Design review of a nanobody against a DUF1573 protein from Mucilaginibacter terrenus

The target, a DUF1573 domain-containing protein or possibly one domain of it, has this sequence: MKLIICLLLFSMCSCGVQNTPILLYRSKGIPLIVTKQKISLKQGCHVDIVLKNTGLSALRKVFVDVNYYDASGYYIITTRSNIIDCLKPGQIASFATSAIISDTEPISKALVIPGLM

The starting design is a 124-residue nanobody (VHH): EVQLVESGGGLVRAGGSLRLSCAASLRTSPDTTYSMGWFRQDPGKEREFVAAINMYRGITSYPDSVKGRFTISKDNARNAVYLQMNNLKPEDTAVYYCAVFLHRRGSDEPDQYWGQGTQVTVSS

The predicted pose of the binder on its target:
């Protein structure tokens, strides 16, 4: 159901034109929620995401990995954001990373996964 | 299982150049794809992203700190990547790790494999 909804939204948003990739987030059990997100295609595929620590403990060495996929679901590349040394309960932080897109290799989905070092 | 061998590290003066190499021993299949990349780490600090390349399509990524100075390239016959590092600065001093991100069709995310690292030292 969730994948079908994402696929339908992608099709509606890019009917006849493949412009904006879908940005997805999966916390993997880390108590970080998305408060803002943006994906842009100027000079490549650039991902900006803002996360909040909703846990009771500080999180150390916080980053996100972004996994990029094409329209067929084919995996392309993984990139890693800046690293935040300490994110206390209730604090927010910004994360960014990008992939250089060739004109013939469009990205249609970016999956953001937080990690702790 | 994937094994990685890095080479090409060493001591160089600021403004100089080095070329790192990393070869992967891996078996691909029609249902897998992979990318390779370089990360670096000073003792007591976190591992910083340096460069990545898709091994099939050649899509690349660099952080701003190295963009324009470092270039990643690939050799698919050898399952290898190279990092050309130009205009080196003392802050580029680190252990450089090669990584493979191996994705199987249908999985949510790639598996990660890491090399042992090669030391790069840039003196003033």
């Amino acid at each position: 159901m969730k994948l079908i909804i994402c696929l339908l939204l992608f099709s509606m948003c890019s009917c006849g034109v493949q412009n904006t990739p879908i940005l997805l987030y999966r916390s993997k059990g880390i108590p970080l929620i998305v408060t803002k997100q943006k994906i842009s295609l100027k000079q490549g595929c650039h991902v900006d995401i803002v996360l909040k620590n909703t846990g009771l403990s500080a999180l150390r060495k916080v980053f996100v990995d972004v996994n990029y996929y094409d329209a067929s679901g084919y995996y392309i590349i993984t990139t890693r954001s800046n690293i935040i040394d300490c994110l206390k309960p209730g604090q927010i932080a910004s994360f960014a990373t990008s992939a250089i897109i060739s004109d013939t290799e469009p990205i249609s989905k970016a999956l953001v996964i937080p990690g702790l070092m | 299982e994937v094994q990685l061998v890095e080479s090409g590290g060493g001591l160089v003066r600021a403004g100089g150049s080095l070329r790192l190499s990393c070869a992967a021993s891996l078996r691909t299949s029609p249902d897998t794809t992979y990318s390779m990349g370089w990360f670096r780490q000073d003792p007591g600090k976190e591992r910083e992203f340096v460069a990545a390349i898709n091994m099939y399509r050649g899509i690349t990524s660099y952080p701003d700190s190295v963009k324009g100075r470092f270039t990643i390239s690939k050799d698919n016959a050898r399952n290898a990547v190279y990092l050309q590092m130009n205009n080196l600065k003392p802050e580029d001093t680190a252990v450089y790790y090669c990584a493979v991100f191996l994705h199987r069709r249908g999985s949510d995310e790639p598996d990660q494999y890491w090399g042992q690292g090669t030391q790069v030292t840039v003196s003033s």

The site combines target strands, including I76 to R80, with neighbouring loops. It offers a patch of aromatic and aliphatic side chains (Y69, Y75, I76, I77) and several charges, among them R26, K28, D70 and E105. The nanobody meets it with all three CDRs and part of its framework. Both chains are numbered sequentially, with no antibody numbering scheme.

Structures and outcomes alike are computed rather than measured, with each effect drawn from a comparison of predicted interfaces. Every mutant carries one replacement in the nanobody and is compared with the parent, the best design up to that point.

The model suggests that N54T, in CDR2, leaves affinity for the target far lower than before. In the parent, N54 hydrogen bonds to the backbone of target I76 and rests against that residue. The mutant has no reliable bound structure. Threonine is also polar, but its hydroxyl sits closer to the main chain than the asparagine amide, so it may be unable to reach the target strand.

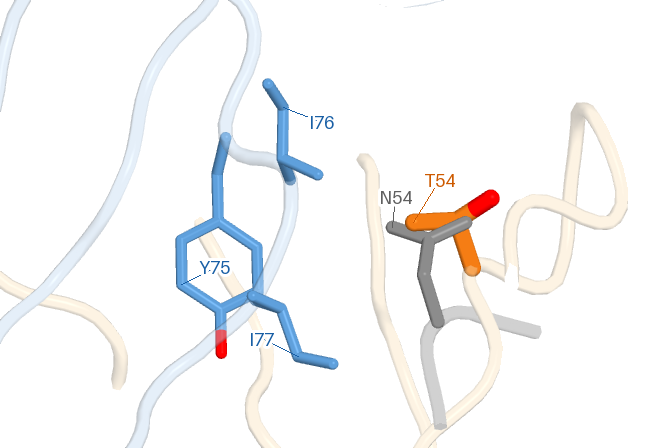
N54T beside target Y75, I76 and I77, with the old side chain in gray, the new one in orange and target residues in blue. In every panel, a dashed line is a polar contact in that particular model; the discussion ignores those that don't recur across predictions.

The S61Q mutant, also in CDR2, is predicted to underperform the parent in binding. S61 hydrogen bonds to the backbone of target S98 and lies against A99, whereas the model cannot settle on a placement for the mutant. The target side chains nearby are largely nonpolar, and a long polar amide is plausibly a poor match for them.

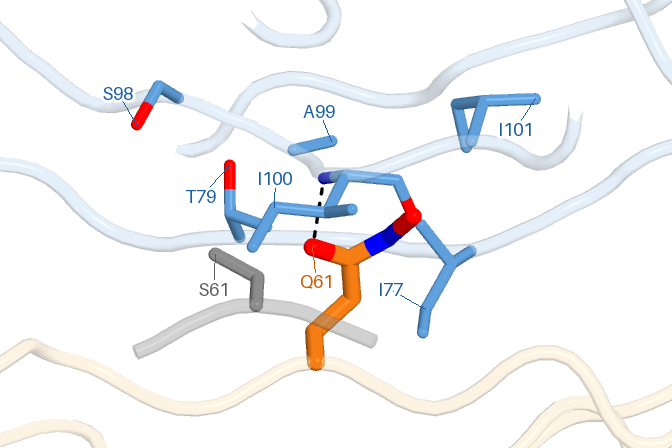
S61Q with target I77, T79 and S98 to I101.

Scoring S35T, in CDR1, suggests much poorer binding. S35 hydrogen bonds to target Y75 and fits against both Y75 and I77. Threonine keeps the hydroxyl and adds only a methyl group, yet the predicted complex becomes uncertain. The likely reading is that this spot has little room for a branch so near the main chain.

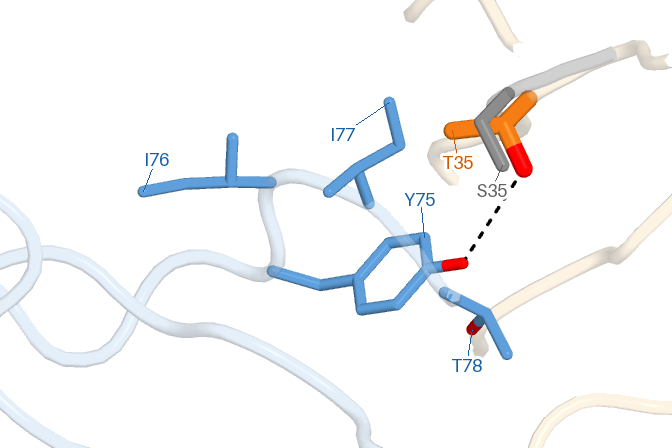
S35T with target Y75 to T78.

S61D leaves predicted affinity lower than before, and its binding mode is unresolved. Unlike serine, aspartate cannot normally donate a hydrogen bond, and it would put a charge beside target S98 and A99. Together with glutamine, it suggests that larger polar groups are unwelcome here. The starting design remains the parent.

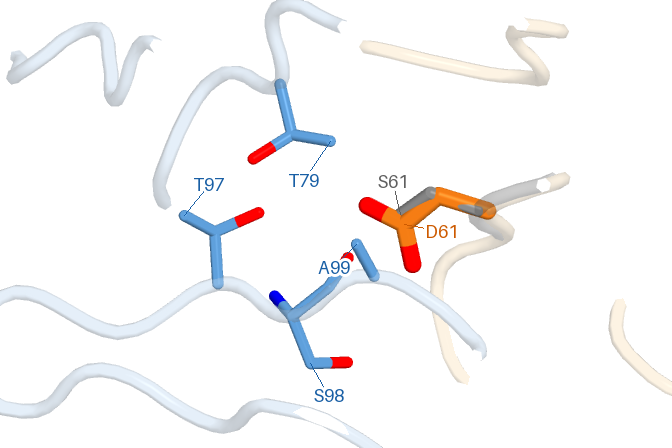
S61D, with the mutant laid onto the parent's pose, near target T79, T97, S98 and A99.

The D108E mutant, in CDR3, outperforms the parent in modelled binding. Both acids form a salt bridge with target R26 and hydrogen bond through their backbone to target Y69. The glutamate no longer packs against R26, while nanobody E46, in the framework, picks up a contact with target M117. These shifts do not clearly explain the gain, although the longer side chain may let the loop sit more comfortably. D108E is carried forward as the new parent.

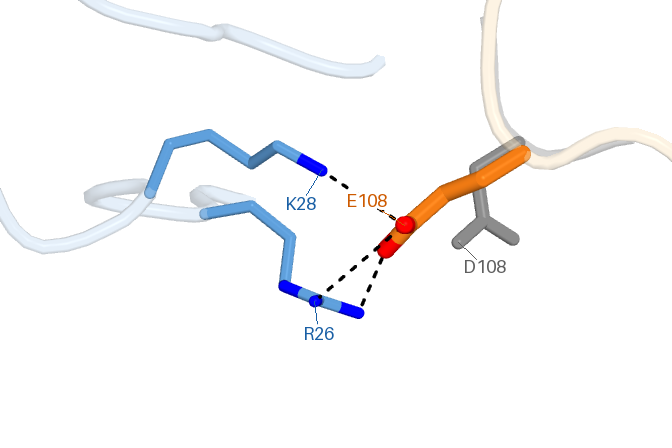
D108E with target R26 and K28.

Scoring E108F suggests essentially unchanged binding. The salt bridge to target R26 disappears, the ring lies against R26 and L111 instead, and the backbone hydrogen bond to Y69 survives. Arginine offers a flat group and a hydrocarbon stem as well as a charge, so packing may make up for the lost ion pair. The parent keeps E108.

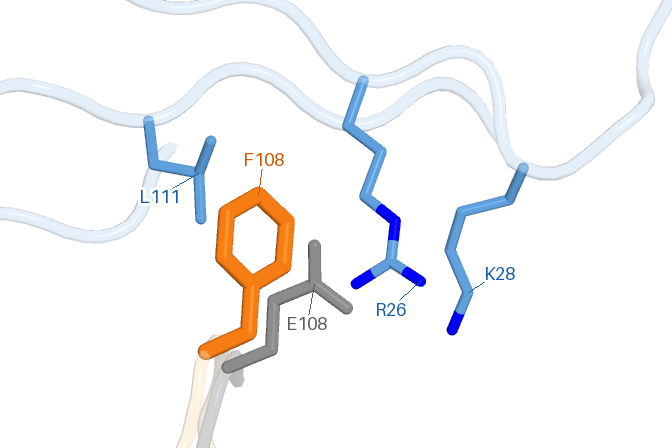
E108F with target R26, K28 and L111.

The model suggests that R57L, in CDR2, leaves affinity about where it was. R57 forms salt bridges with target D70 and E105. Leucine gives up both and keeps only the packing against E105, while nanobody E108 gains a contact with target L111. The salt bridges seem to add little overall, as is common for charges that water can also satisfy. R57 stays.

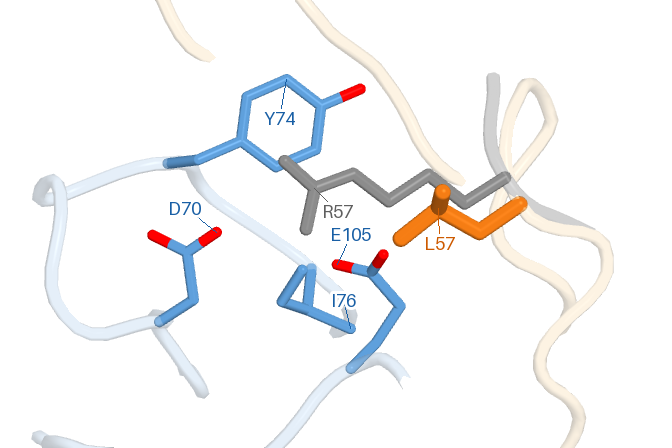
R57L with target D70, Y74, I76 and E105.

In predicted binding, the S35N mutant underperforms the parent. Asparagine makes the same contacts as serine, hydrogen bonding to target Y75 and touching Y75 and I77, so the contacts alone do not account for the decline. As with threonine, the extra bulk may be hard to accommodate.

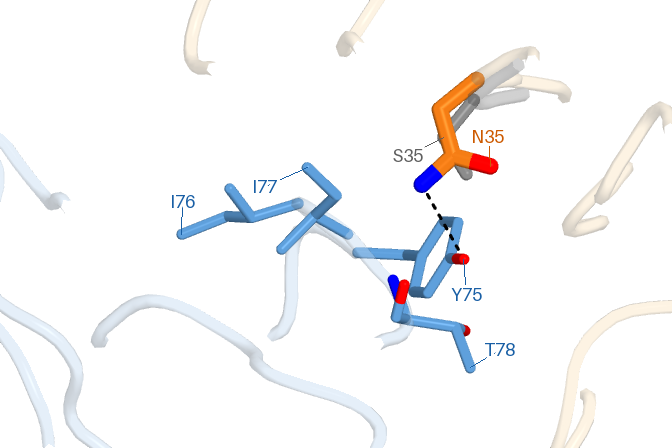
S35N with target Y75 to T78.

Scoring S35F points to far poorer binding. Phenylalanine removes the hydroxyl that bonds to target Y75, and the mutant has no dependable docked arrangement. A ring might seem a natural partner for Y75 and I77, but all three larger residues fare worse than serine, which implies that space limits this position.

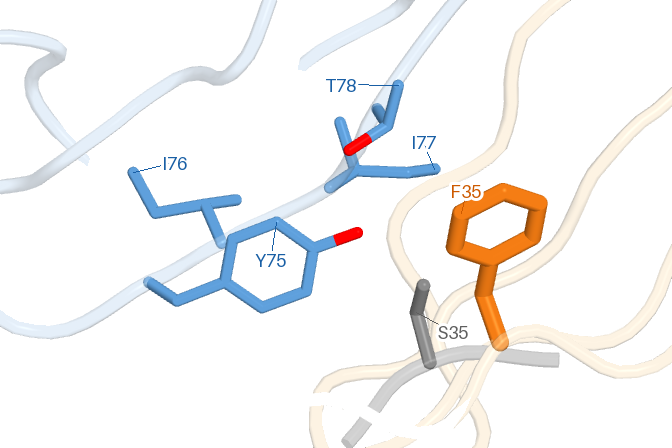
S35F with target Y75 to T78.

P110S, in CDR3, leaves modelled affinity far lower than before. P110 sits against target N67 and Y75, and with serine the model no longer places the nanobody with confidence. Proline rings pack well on tyrosine and also restrict the backbone. Serine probably costs both a nonpolar contact and some of the loop's shape, though this mutant cannot separate the two.

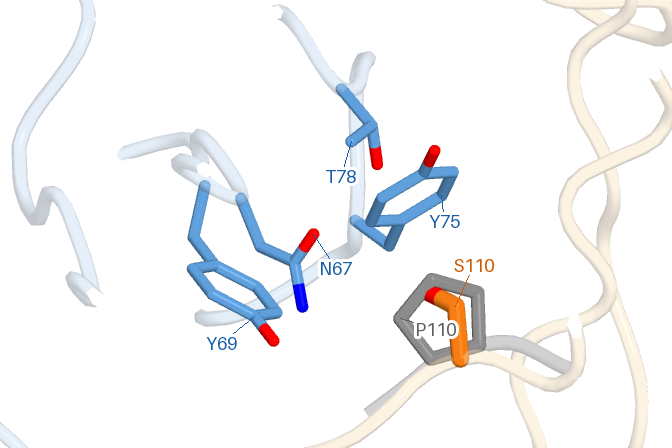
P110S with target N67, Y69, Y75 and T78.

The T60P mutant, in CDR2, is predicted to underperform the parent by a wide margin. T60 only grazes target I77 and I100, so lost side-chain contact hardly explains why the mutant lacks a well-defined complex. The backbone is the likelier cause. Proline has no amide hydrogen and fits poorly within a strand, so it could distort this stretch of the nanobody.

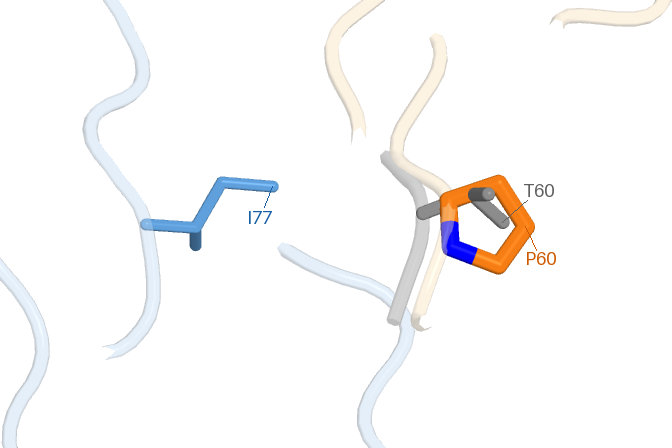
T60P, with the mutant laid onto the parent's pose, near target I77.

Scoring F101W, in CDR3, suggests poorer binding. In the parent, F101 rests on target T78, and tryptophan reaches Y75 as well. Nanobody S61 also gains a contact with target T79. However, nanobody R47 loses target M117, F49 loses target T79, and Q112 loses its hydrogen bond to target D65. The larger ring appears to buy local contact by shifting the rest of the interface, and F101 is retained.

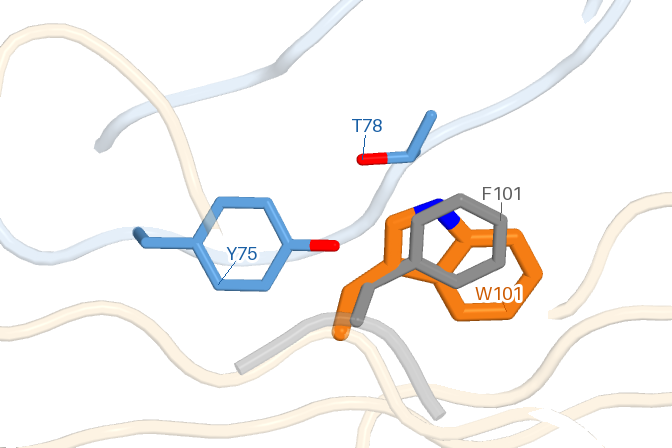
F101W with target Y75 and T78.

The model suggests that E108V leaves affinity roughly where it was. Valine trades the salt bridge with target R26 for packing against it and keeps the backbone hydrogen bond to Y69, while nanobody E109 now lies against target K28. With glutamate, phenylalanine and valine all comparable, a negative charge looks dispensable here, and the earlier gain may owe more to removing aspartate than to a better salt bridge. The parent is unchanged.

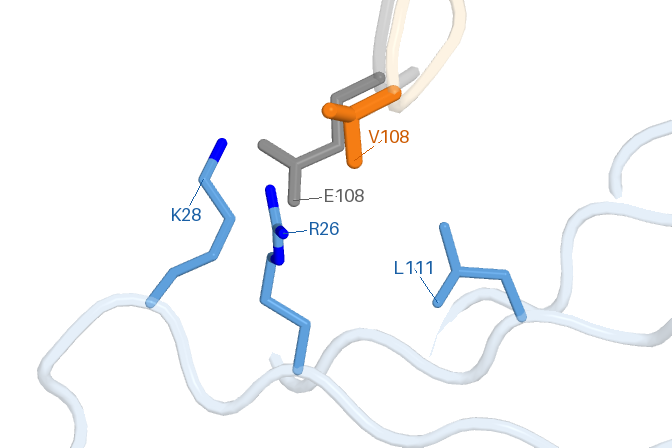
E108V with target R26, K28 and L111.

The S61V mutant far outperforms the parent in predicted binding. The serine hydrogen bond to target S98 is gone, and valine nestles among target I77, T79, A99, I100 and I101. Its neighbours engage too: nanobody T60 forms hydrogen bonds with target S102, including one between the two backbones, and I59 meets target D103. Three contacts lapse, those of nanobody S35, E46 and F49 with target I77, M117 and T79, respectively.

A compact nonpolar side chain apparently fills a hydrophobic pocket and draws CDR2 against the target loop, which would also explain why glutamine and aspartate do badly there. S61V joins D108E in the parent.

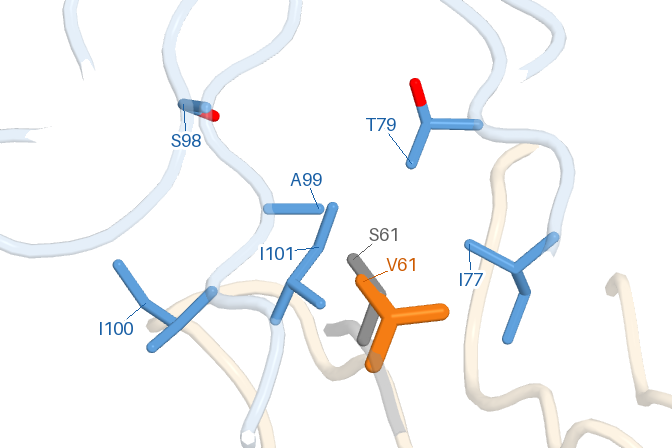
S61V with target I77, T79 and S98 to I101.

Scoring P30G, in CDR1, suggests about the same binding. Neither residue makes a lasting contact with the target, and the only interface change is that nanobody E46 regains target M117. This part of the loop seems to tolerate added flexibility without benefiting from it, so the replacement is not kept.

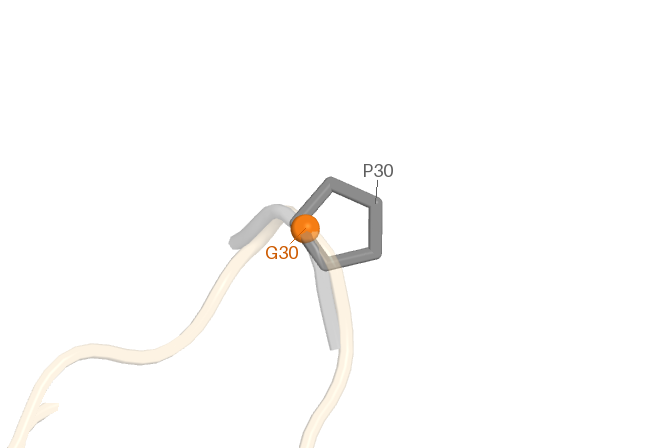
P30G, with no target residue close enough to be drawn.

The best design overall carries D108E and S61V: EVQLVESGGGLVRAGGSLRLSCAASLRTSPDTTYSMGWFRQDPGKEREFVAAINMYRGITVYPDSVKGRFTISKDNARNAVYLQMNNLKPEDTAVYYCAVFLHRRGSEEPDQYWGQGTQVTVSS

Its predicted binding is far better than that of the starting design, and its interface is modelled with confidence. Alongside the V61 pocket, nanobody T60 and Y62 pair through their backbones with target S102 and I100. Nanobody E108 forms salt bridges with target R26 and K28, and Q112 hydrogen bonds to target D65 and R80.

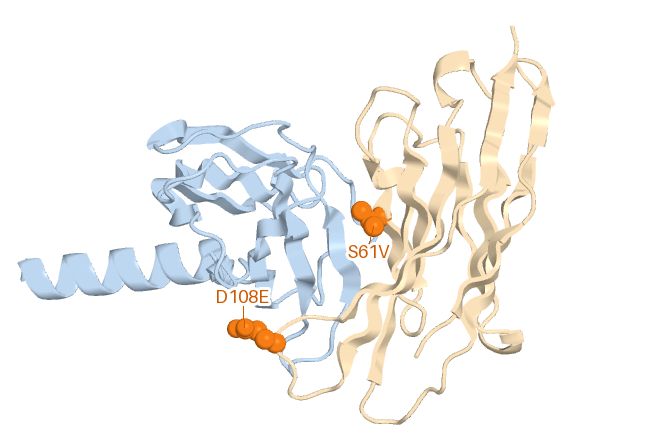
The whole final complex, with the target in pale blue, the nanobody in pale orange and the side chains that differ from the start as orange spheres.

For this target, the predictions favor a close fit around Y75 to T79 and the A99 to S102 loop. On the nanobody, that means a compact hydrophobic residue at 61, where valine gives the largest gain, and a backbone at 60 that is free to hydrogen bond. They also favor a small serine at 35 and proline at 110 against target Y75, asparagine at 54 to reach the target I76 backbone, and phenylalanine at 101 over target T78.

Charge pairing appears to matter less, since nanobody position 57 accepts leucine and 108 accepts glutamate, phenylalanine or valine. The predictions argue against added bulk at 35 or 101, threonine at 54, proline at 60, larger polar or charged groups at 61, aspartate at 108 and serine at 110.